# Nanobody mutations against a streptococcal DUF1934 protein

The binder covers a surface made mostly of β-strands on a DUF1934 domain-containing protein from Streptococcus, with hydrophobic side chains in the middle and charged ones around the rim. All structures here are computed, and every gain, loss or tie is an estimate rather than a measurement.

Target sequence: MDIHLRNEIDLDGQIEVVDQQFQVEVKEKDGNLYLIYSNDEAEKVVIKCDEEELVMTRFSTPKSIMRFISGKEAIVTIPTPLGIQHFVTDTKRYQLNRSDQSVQLQYELKGLENQQLFASYDLEISWK

Starting nanobody: QVQLVESGGGLVQAGGSLRLSCAASGFTLRLSIVWWYRQAPGKEREWVAAIDSARGRTWYADSVKGRFTISRDNAKNTVYLQMNSLKPEDTAVYYCNVNDFRNLPGPRNYWGQGTQVTVSA

Backbone model:
């Protein structure tokens, strides 16, 4: 079974596409769907999702964690030389389709304090 | 494959200028925050300047404000550090560091190999 991740990244009207495919293990527990794969650097990635939110964890050093909450903001902490910076994922659209085996995410990445847009993202995840 | 290559270092007299480059391959710097650090012999690595390549915002350490300018050239996928009014205290190996926000989840961080800057009295 393969997972396909296609992310369209919009920066001021200029589109960049990141398109990736990996072998995936799919598990379900207590209403949560788990998608488990190794990325192109052999790091484990776990996606945990339900109808309301998706959490994506890359087991790197340090771990990278992003959370997407339907119609809401979620905080992302990024270590920088100026200290830890806080960004938010502002999830504009989130849809888990269990029968089609897909997730659609439309989100913005913004600075927490200044609400300044970094970029807009249209992420489609599918597995089959 | 992701690579960062610094260049433009060298020997310069006090009061002189140098321009450092940090060129990226395997990804675009457009969706990155880029940092310049420096490390003098026997000292800890310290932050110098930063640019949000997406929005063009810049930040500087107090020790270099008014003398150093960070900039970007998206067509060349390169970030520059223009160093003016150089002092012997600016002598160090200069490194670029990139947070690449194309990656999921969260940014991936990369370091260059460094370029030597030596400022003689």
């Amino acid at each position: 079974m393969d997972i396909h991740l296609r992310n369209e990244i919009d920066l001021d009207g200029q589109i960049e596409v990141v398109d990736q495919q990996f072998q995936v293990e799919v598990k379900e527990k207590d209403g949560n769907l788990y998608l488990i794969y190794s990325n192109d650097e052999a790091e484990k990635v776990v996606i945990k999702c339900d109808e309301e939110e998706l959490v994506m964890t890359r087991f790197s050093t340090p771990k990278s964690i992003m959370r997407f909450i339907s119609g809401k903001e979620a905080i992302v902490t990024i270590p920088t030389p100026l200290g830890i910076q806080h960004f938010v994922t502002d999830t504009k659209r989130y849809q888990l389709n269990r029968s089609d085996q897909s997730v659609q995410l439309q989100y913005e990445l913004k600075g927490l304090e200044n609400q300044q847009l970094f970029a807009s993202y249209d992420l489609e995840i599918s597995w089959k | 494959q992701v690579q960062l290559v610094e260049s433009g270092g060298g020997l310069v007299q006090a009061g002189g200028s140098l321009r450092l480059s940090c060129a990226a391959s395997g990804f675009t710097l457009r969706l990155s925050i880029v940092w310049w650090y420096r490390q003098a012999p026997g000292k800890e690595r310290e932050w110098v300047a930063a640019i949000d390549s997406a929005r063009g915002r810049t930040w500087y350490a107090d020790s270099v404000k008014g003398r150093f300018t960070i900039s970007r050239d998206n067509a060349k996928n390169t970030v520059y550090l223009q160093m003016n009014s150089l002092k012997p205290e600016d002598t160090a190996v200069y490194y670029c560091n990139v947070n690449d926000f194309r990656n999921l989840p969260g940014p991936r961080n990369y370091w260059g190999q460094g370029t030597q800057v030596t400022v003689s009295a």

Numbering runs sequentially along each chain, without an antibody scheme. Mutated residues are the binder's, and the residues they contact are the target's. Each trial builds on the current lead, initially the starting nanobody, and is compared with it.

## Trial 1: Arg108Glu

With glutamate in place of Arg108 in CDR3, predicted binding is weaker. Arginine forms salt bridges with Glu41 and Glu43, whereas glutamate only grazes Arg58. This acidic patch apparently favors a positive partner, despite the target's own arginine nearby.

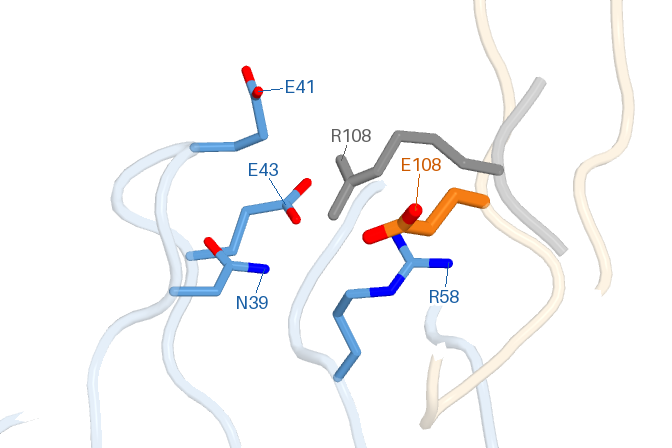
Arg108Glu near Glu41, Glu43 and Arg58, with the old side chain gray, the new one orange and target residues blue. Each close-up shows one of several predicted models, with close polar atoms joined by dashes; the discussion ignores those that don't recur across predictions.

## Trial 2: Ala54Pro and Leu104Pro

Proline in place of both Ala54 in CDR2 and Leu104 in CDR3 is predicted to bind better, and this becomes the current lead. Position 54 still meets Leu11 and Phe118, while 104 keeps Met56 but loses Leu123. The binder's Arg102 gains a backbone hydrogen bond to Asn7. The prolines may steady their loops, though neither can be credited alone.

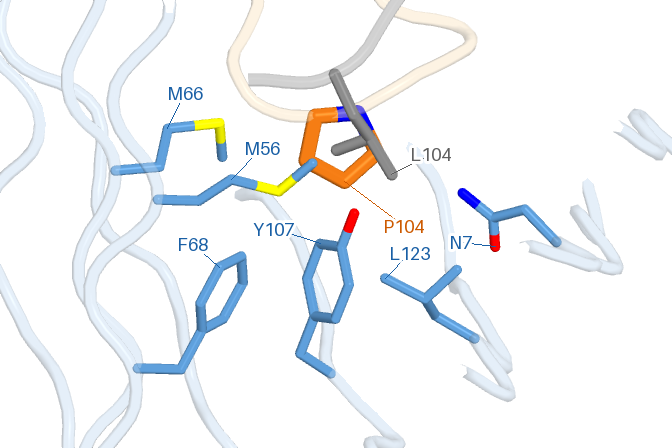
Leu104Pro among Met56, Met66, Phe68 and Leu123.

## Trial 3: Trp35Asp and Pro105Leu

Aspartate in place of Trp35 in CDR1, with leucine in place of Pro105 in CDR3, ranks lower. Aspartate gives up the tryptophan's packing against Thr80, Pro81 and Leu82. Proline nestles against Met56 to Arg58 and Ser64 to Met66, with a backbone hydrogen bond to Arg58; leucine reaches only Val45 and Met56. Either loss could be responsible.

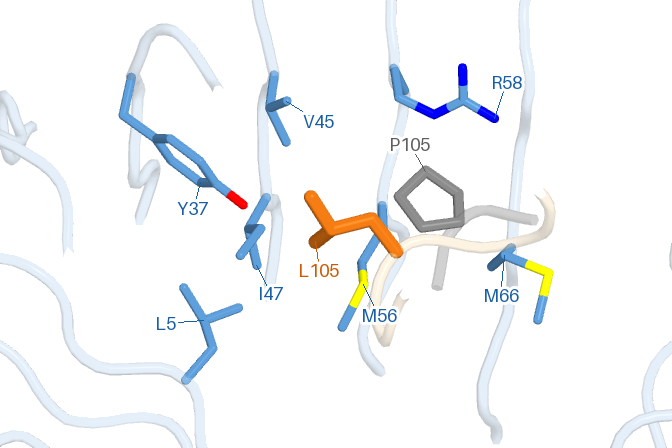
Pro105Leu beside Val45, Met56 and Arg58.

## Trial 4: Pro104Leu and Pro107Glu

Leucine in place of Pro104 and glutamate in place of Pro107 make binding far less likely, by the model. Position 104 trades Met56 for Met66 and Tyr107, and the binder's Arg102 loses its bond to Asn7. Glutamate keeps proline's contacts with Arg58 and Ile78, so the cost may lie in a looser CDR3 or a charge beside hydrophobic surface.

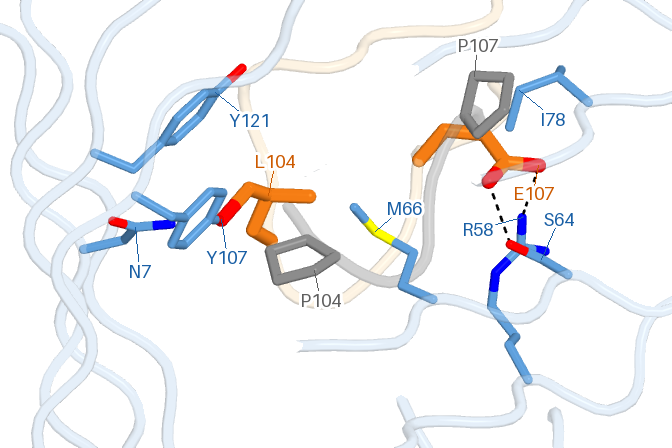
Pro104Leu and Pro107Glu near Arg58, Met66, Ile78 and Tyr107.

## Trial 5: Pro54Leu and Pro104Val

With leucine in place of Pro54 and valine in place of Pro104, the design is predicted to bind worse. Leucine holds Phe118 but loses Leu11, while valine adds Leu123 to Met56. The bond from the binder's Arg102 to Asn7 disappears again, suggesting that Pro104 helps position the neighboring backbone.

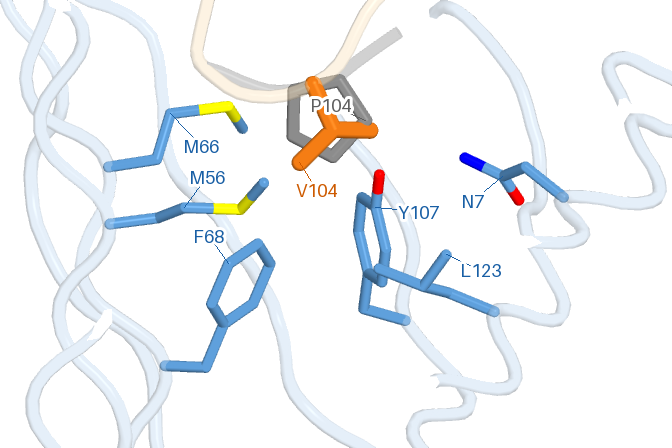
Pro104Val near Asn7, Met56 and Leu123.

## Trial 6: Phe101Ile

Isoleucine in place of Phe101 in CDR3 ranks lower. The ring spans Ile78, Phe87, Leu109 and Phe118; isoleucine retains only Leu109 and the backbone hydrogen bond to Tyr121. The pose shifts, and the binder's Trp35 slips off Thr80 and Pro81. A smaller, branched side chain seems to underfill this pocket.

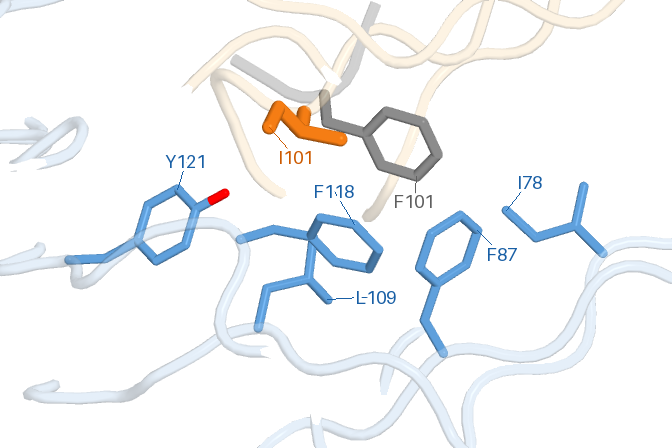
Phe101Ile among Ile78, Phe87, Leu109 and Phe118.

## Trial 7: Phe101Tyr and Pro105Met

Predicted binding is much weaker with tyrosine in place of Phe101 and methionine in place of Pro105. Tyrosine keeps most of the pocket but loses Ile78. Methionine loses Ile65 and Met66, and its backbone bonds to Ser64 instead of Arg58. A hydroxyl in nonpolar surroundings and a lost proline are both plausible causes.

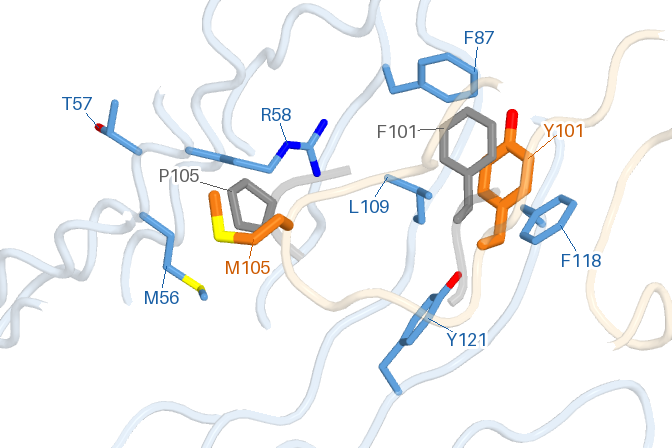
Phe101Tyr and Pro105Met near Met56, Arg58, Phe87 and Phe118.

## Trial 8: Pro107Ile

Isoleucine in place of Pro107 is predicted to bind far worse. It preserves the Ile78 packing and the backbone hydrogen bond to Arg58, and even adds Met66, so its own contacts do not explain the drop. As with glutamate here, the loop may miss proline's backbone constraint.

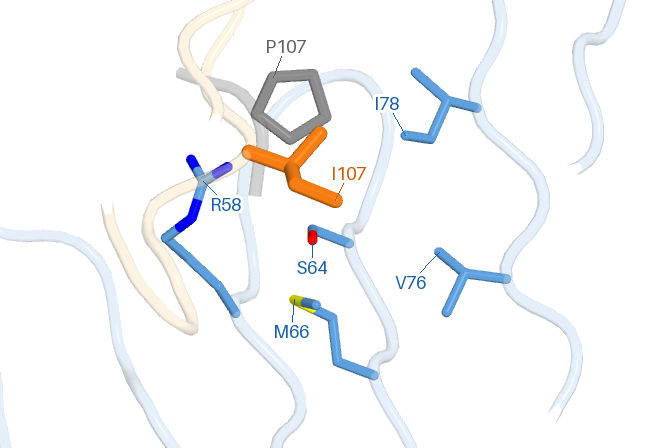
Pro107Ile beside Arg58, Met66 and Ile78.

## Trial 9: Asn103Trp

Tryptophan in place of Asn103 in CDR3 ranks about the same and is not carried forward. Asparagine rests on Val18, while the larger ring also covers Leu5, Asn7, Asp19 and Gln20. This partly polar surface appears to accept bulk without rewarding it.

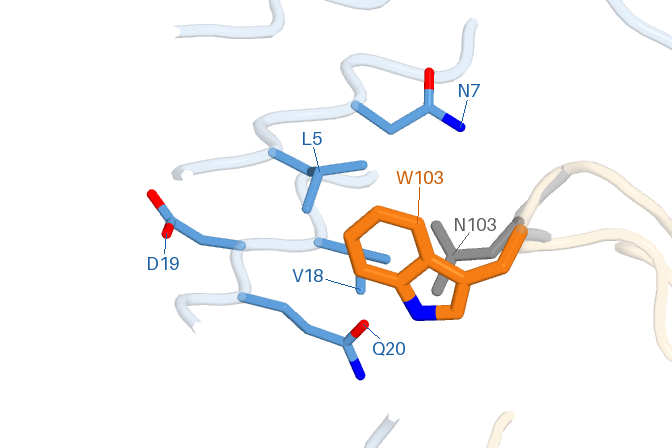
Asn103Trp over Leu5, Asn7, Val18, Asp19 and Gln20.

## Trial 10: Leu31Ile

With isoleucine in place of Leu31 in CDR1, the design is more likely to bind, by the model, and becomes the current lead. The side chain stays on Ile9 and exchanges Leu11 for Glu16. That swap offers no clear explanation, though earlier branching may fit this strand surface better.

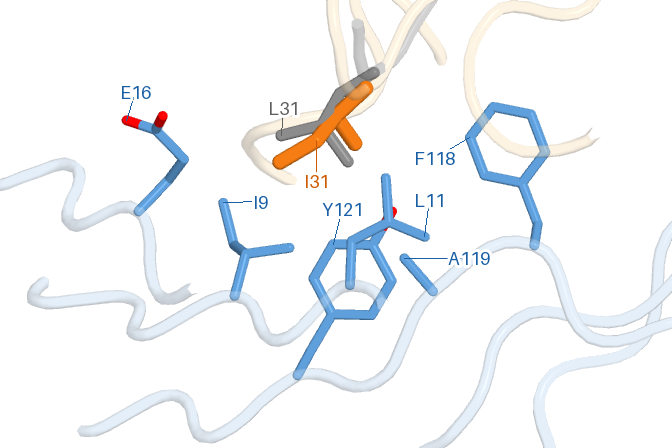
Leu31Ile near Ile9, Leu11 and Glu16.

## Trial 11: Ser32Trp and Arg102Gln

Tryptophan in place of Ser32 in CDR1 and glutamine in place of Arg102 in CDR3 rank far lower. Serine brushes Phe118, but tryptophan finds no lasting partner. Glutamine keeps Val18 while losing Ile9 and the backbone bond to Asn7. The pose shifts, perhaps because of bulk at 32 or reduced reach at 102.

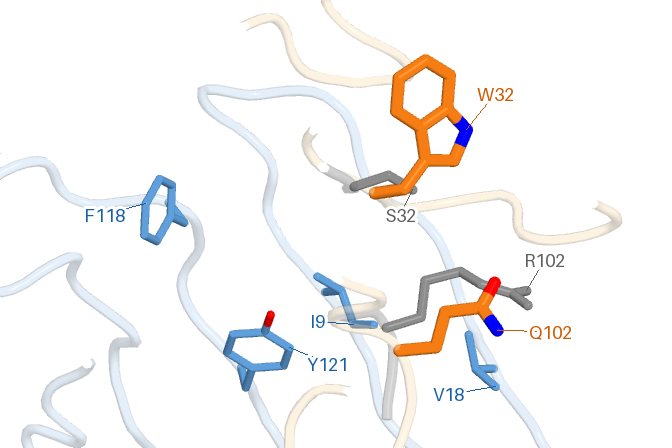
Ser32Trp and Arg102Gln near Ile9, Val18 and Phe118.

## Trial 12: Phe101Asn

Asparagine in place of Phe101 makes predicted binding much weaker. It abandons the ring's pocket and hydrogen-bonds to Arg58 and the backbone of Pro79, while the binder's Pro105 loses its own bond to Arg58. Polar bonds apparently cannot replace the buried ring.

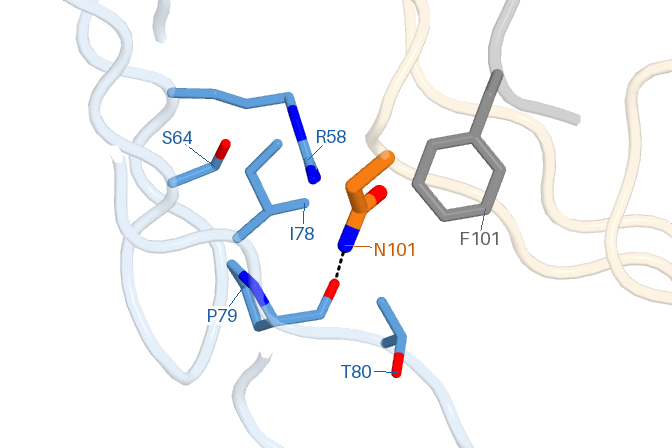
Phe101Asn near Arg58, Ile78 and Pro79, with the old binder overlaid on the new pose.

## Trial 13: Tyr110Leu

Leucine in place of Tyr110 in CDR3 is predicted to bind worse. Both side chains make only marginal contact with Glu41, so the interface gives little explanation. Tyrosine may support the loop from within the nanobody.

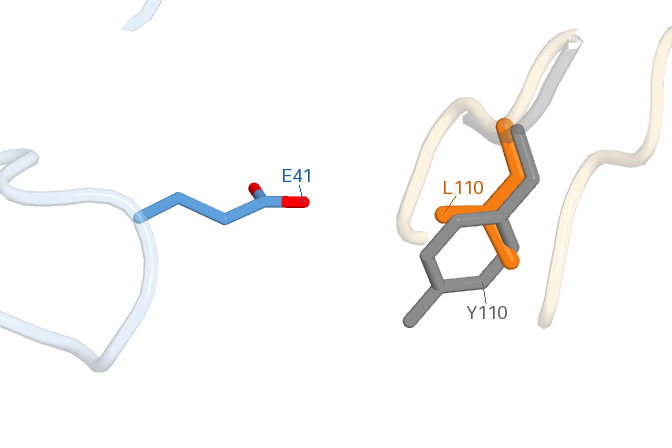
Tyr110Leu beside Glu41.

## Trial 14: Ile31Phe and Gly106Lys

Phenylalanine in place of Ile31, with lysine in place of Gly106 in CDR3, ranks far lower. Isoleucine sits on Ile9 and Glu16, and glycine skims Arg58, Ser64 and Met66. The mutant has no reliable modelled pose, so crowding at either site, or repulsion between lysine and Arg58, remains conjecture.

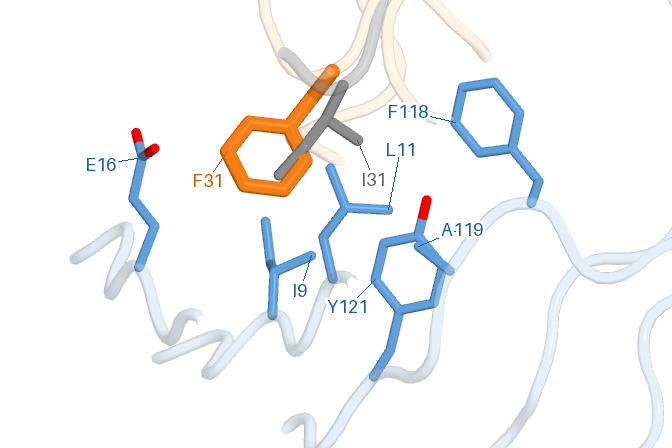
Ile31Phe near Ile9, Leu11 and Glu16.

## Trial 15: Pro105Leu and Arg108Tyr

By the model, binding is far less likely with leucine in place of Pro105 and tyrosine in place of Arg108. Leucine again leaves most of proline's site, meeting the target's Tyr37, Val45 and Met56. Tyrosine packs against Arg58 and hydrogen-bonds to Asn39, probably a poor exchange for arginine's salt bridges with Asp40 and Glu41.

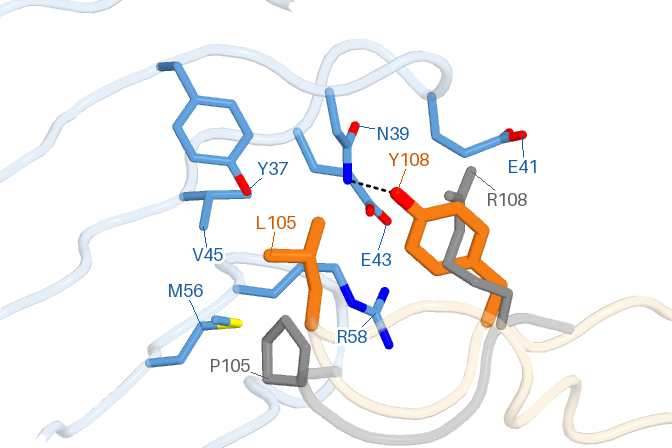
Pro105Leu and Arg108Tyr near Asn39, Glu41, Val45, Met56 and Arg58.

## Trial 16: Asp52Ala and Arg102Phe

Alanine in place of Asp52 in CDR2 and phenylalanine in place of Arg102 are predicted to bind far worse. Position 52 loses Phe118, as does the binder's Pro54. Phenylalanine leaves Asn7, Ile9 and Val18 for Phe118 and Tyr121, possibly disturbing how both loops sit.

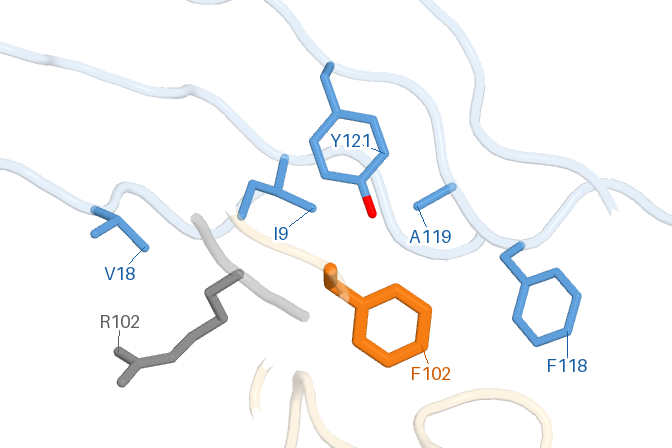
Arg102Phe near Ile9, Val18, Phe118 and Tyr121.

## Trial 17: Asn103Leu and Asn109Asp

With leucine in place of Asn103 and aspartate in place of Asn109, both in CDR3, predicted binding is stronger, and the pair is kept. Leucine trades hydrogen bonds to Asn7 and Gln20 for packing on Gln20, still touching Val18. Position 109 has no steady contact before or after, while the binder's Ile33 and Asp52 gain Leu112. Better nonpolar packing may help, but the mutations are not separated.

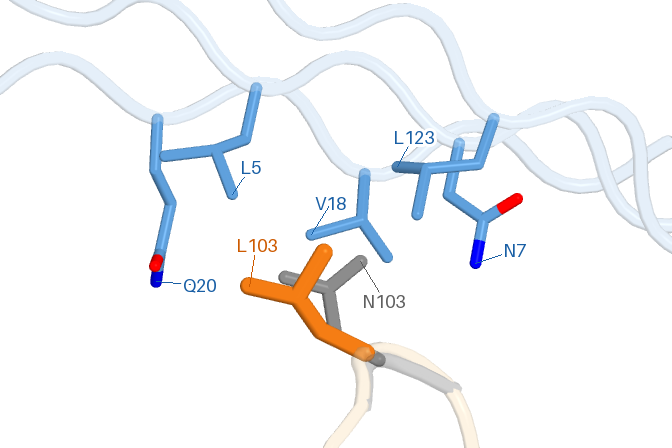
Asn103Leu near Asn7, Val18 and Gln20.

## The resulting design

The best design overall carries Ile31, Pro54, Leu103, Pro104 and Asp109. It ranks far higher than the starting nanobody, and its predicted interface is confident.

Final sequence: QVQLVESGGGLVQAGGSLRLSCAASGFTLRISIVWWYRQAPGKEREWVAAIDSPRGRTWYADSVKGRFTISRDNAKNTVYLQMNSLKPEDTAVYYCNVNDFRLPPGPRDYWGQGTQVTVSA

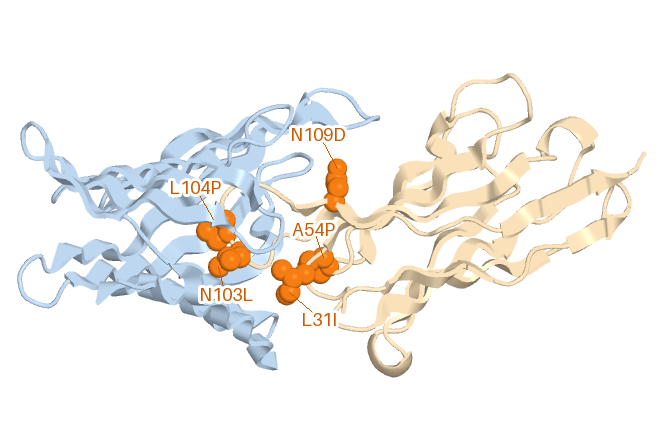
The final complex, with the target pale blue, the binder pale orange and side chains that differ from the start as orange spheres.

## What the target wants

The predictions favor a hydrophobic core anchored by CDR3: phenylalanine at 101 among the target's Ile78, Phe87, Leu109 and Phe118, and proline at 107 against Ile78. Isoleucine at 31 suits the surface around Ile9. With less certainty, since they change only in pairs, they favor prolines at 54, 104 and 105, tryptophan at 35 over Pro81 and Leu82, arginine at 102 along Ile9 and Val18, and leucine at 103 together with aspartate at 109.

At the rim, they favor arginine at 108 facing the target's acidic patch, and keeping tyrosine at 110. They argue against a negative charge at 108, a smaller or polar residue at 101, replacing the CDR3 prolines and, tentatively, bulk at 32 or 106. Extra contacts alone do not ensure stronger predicted binding.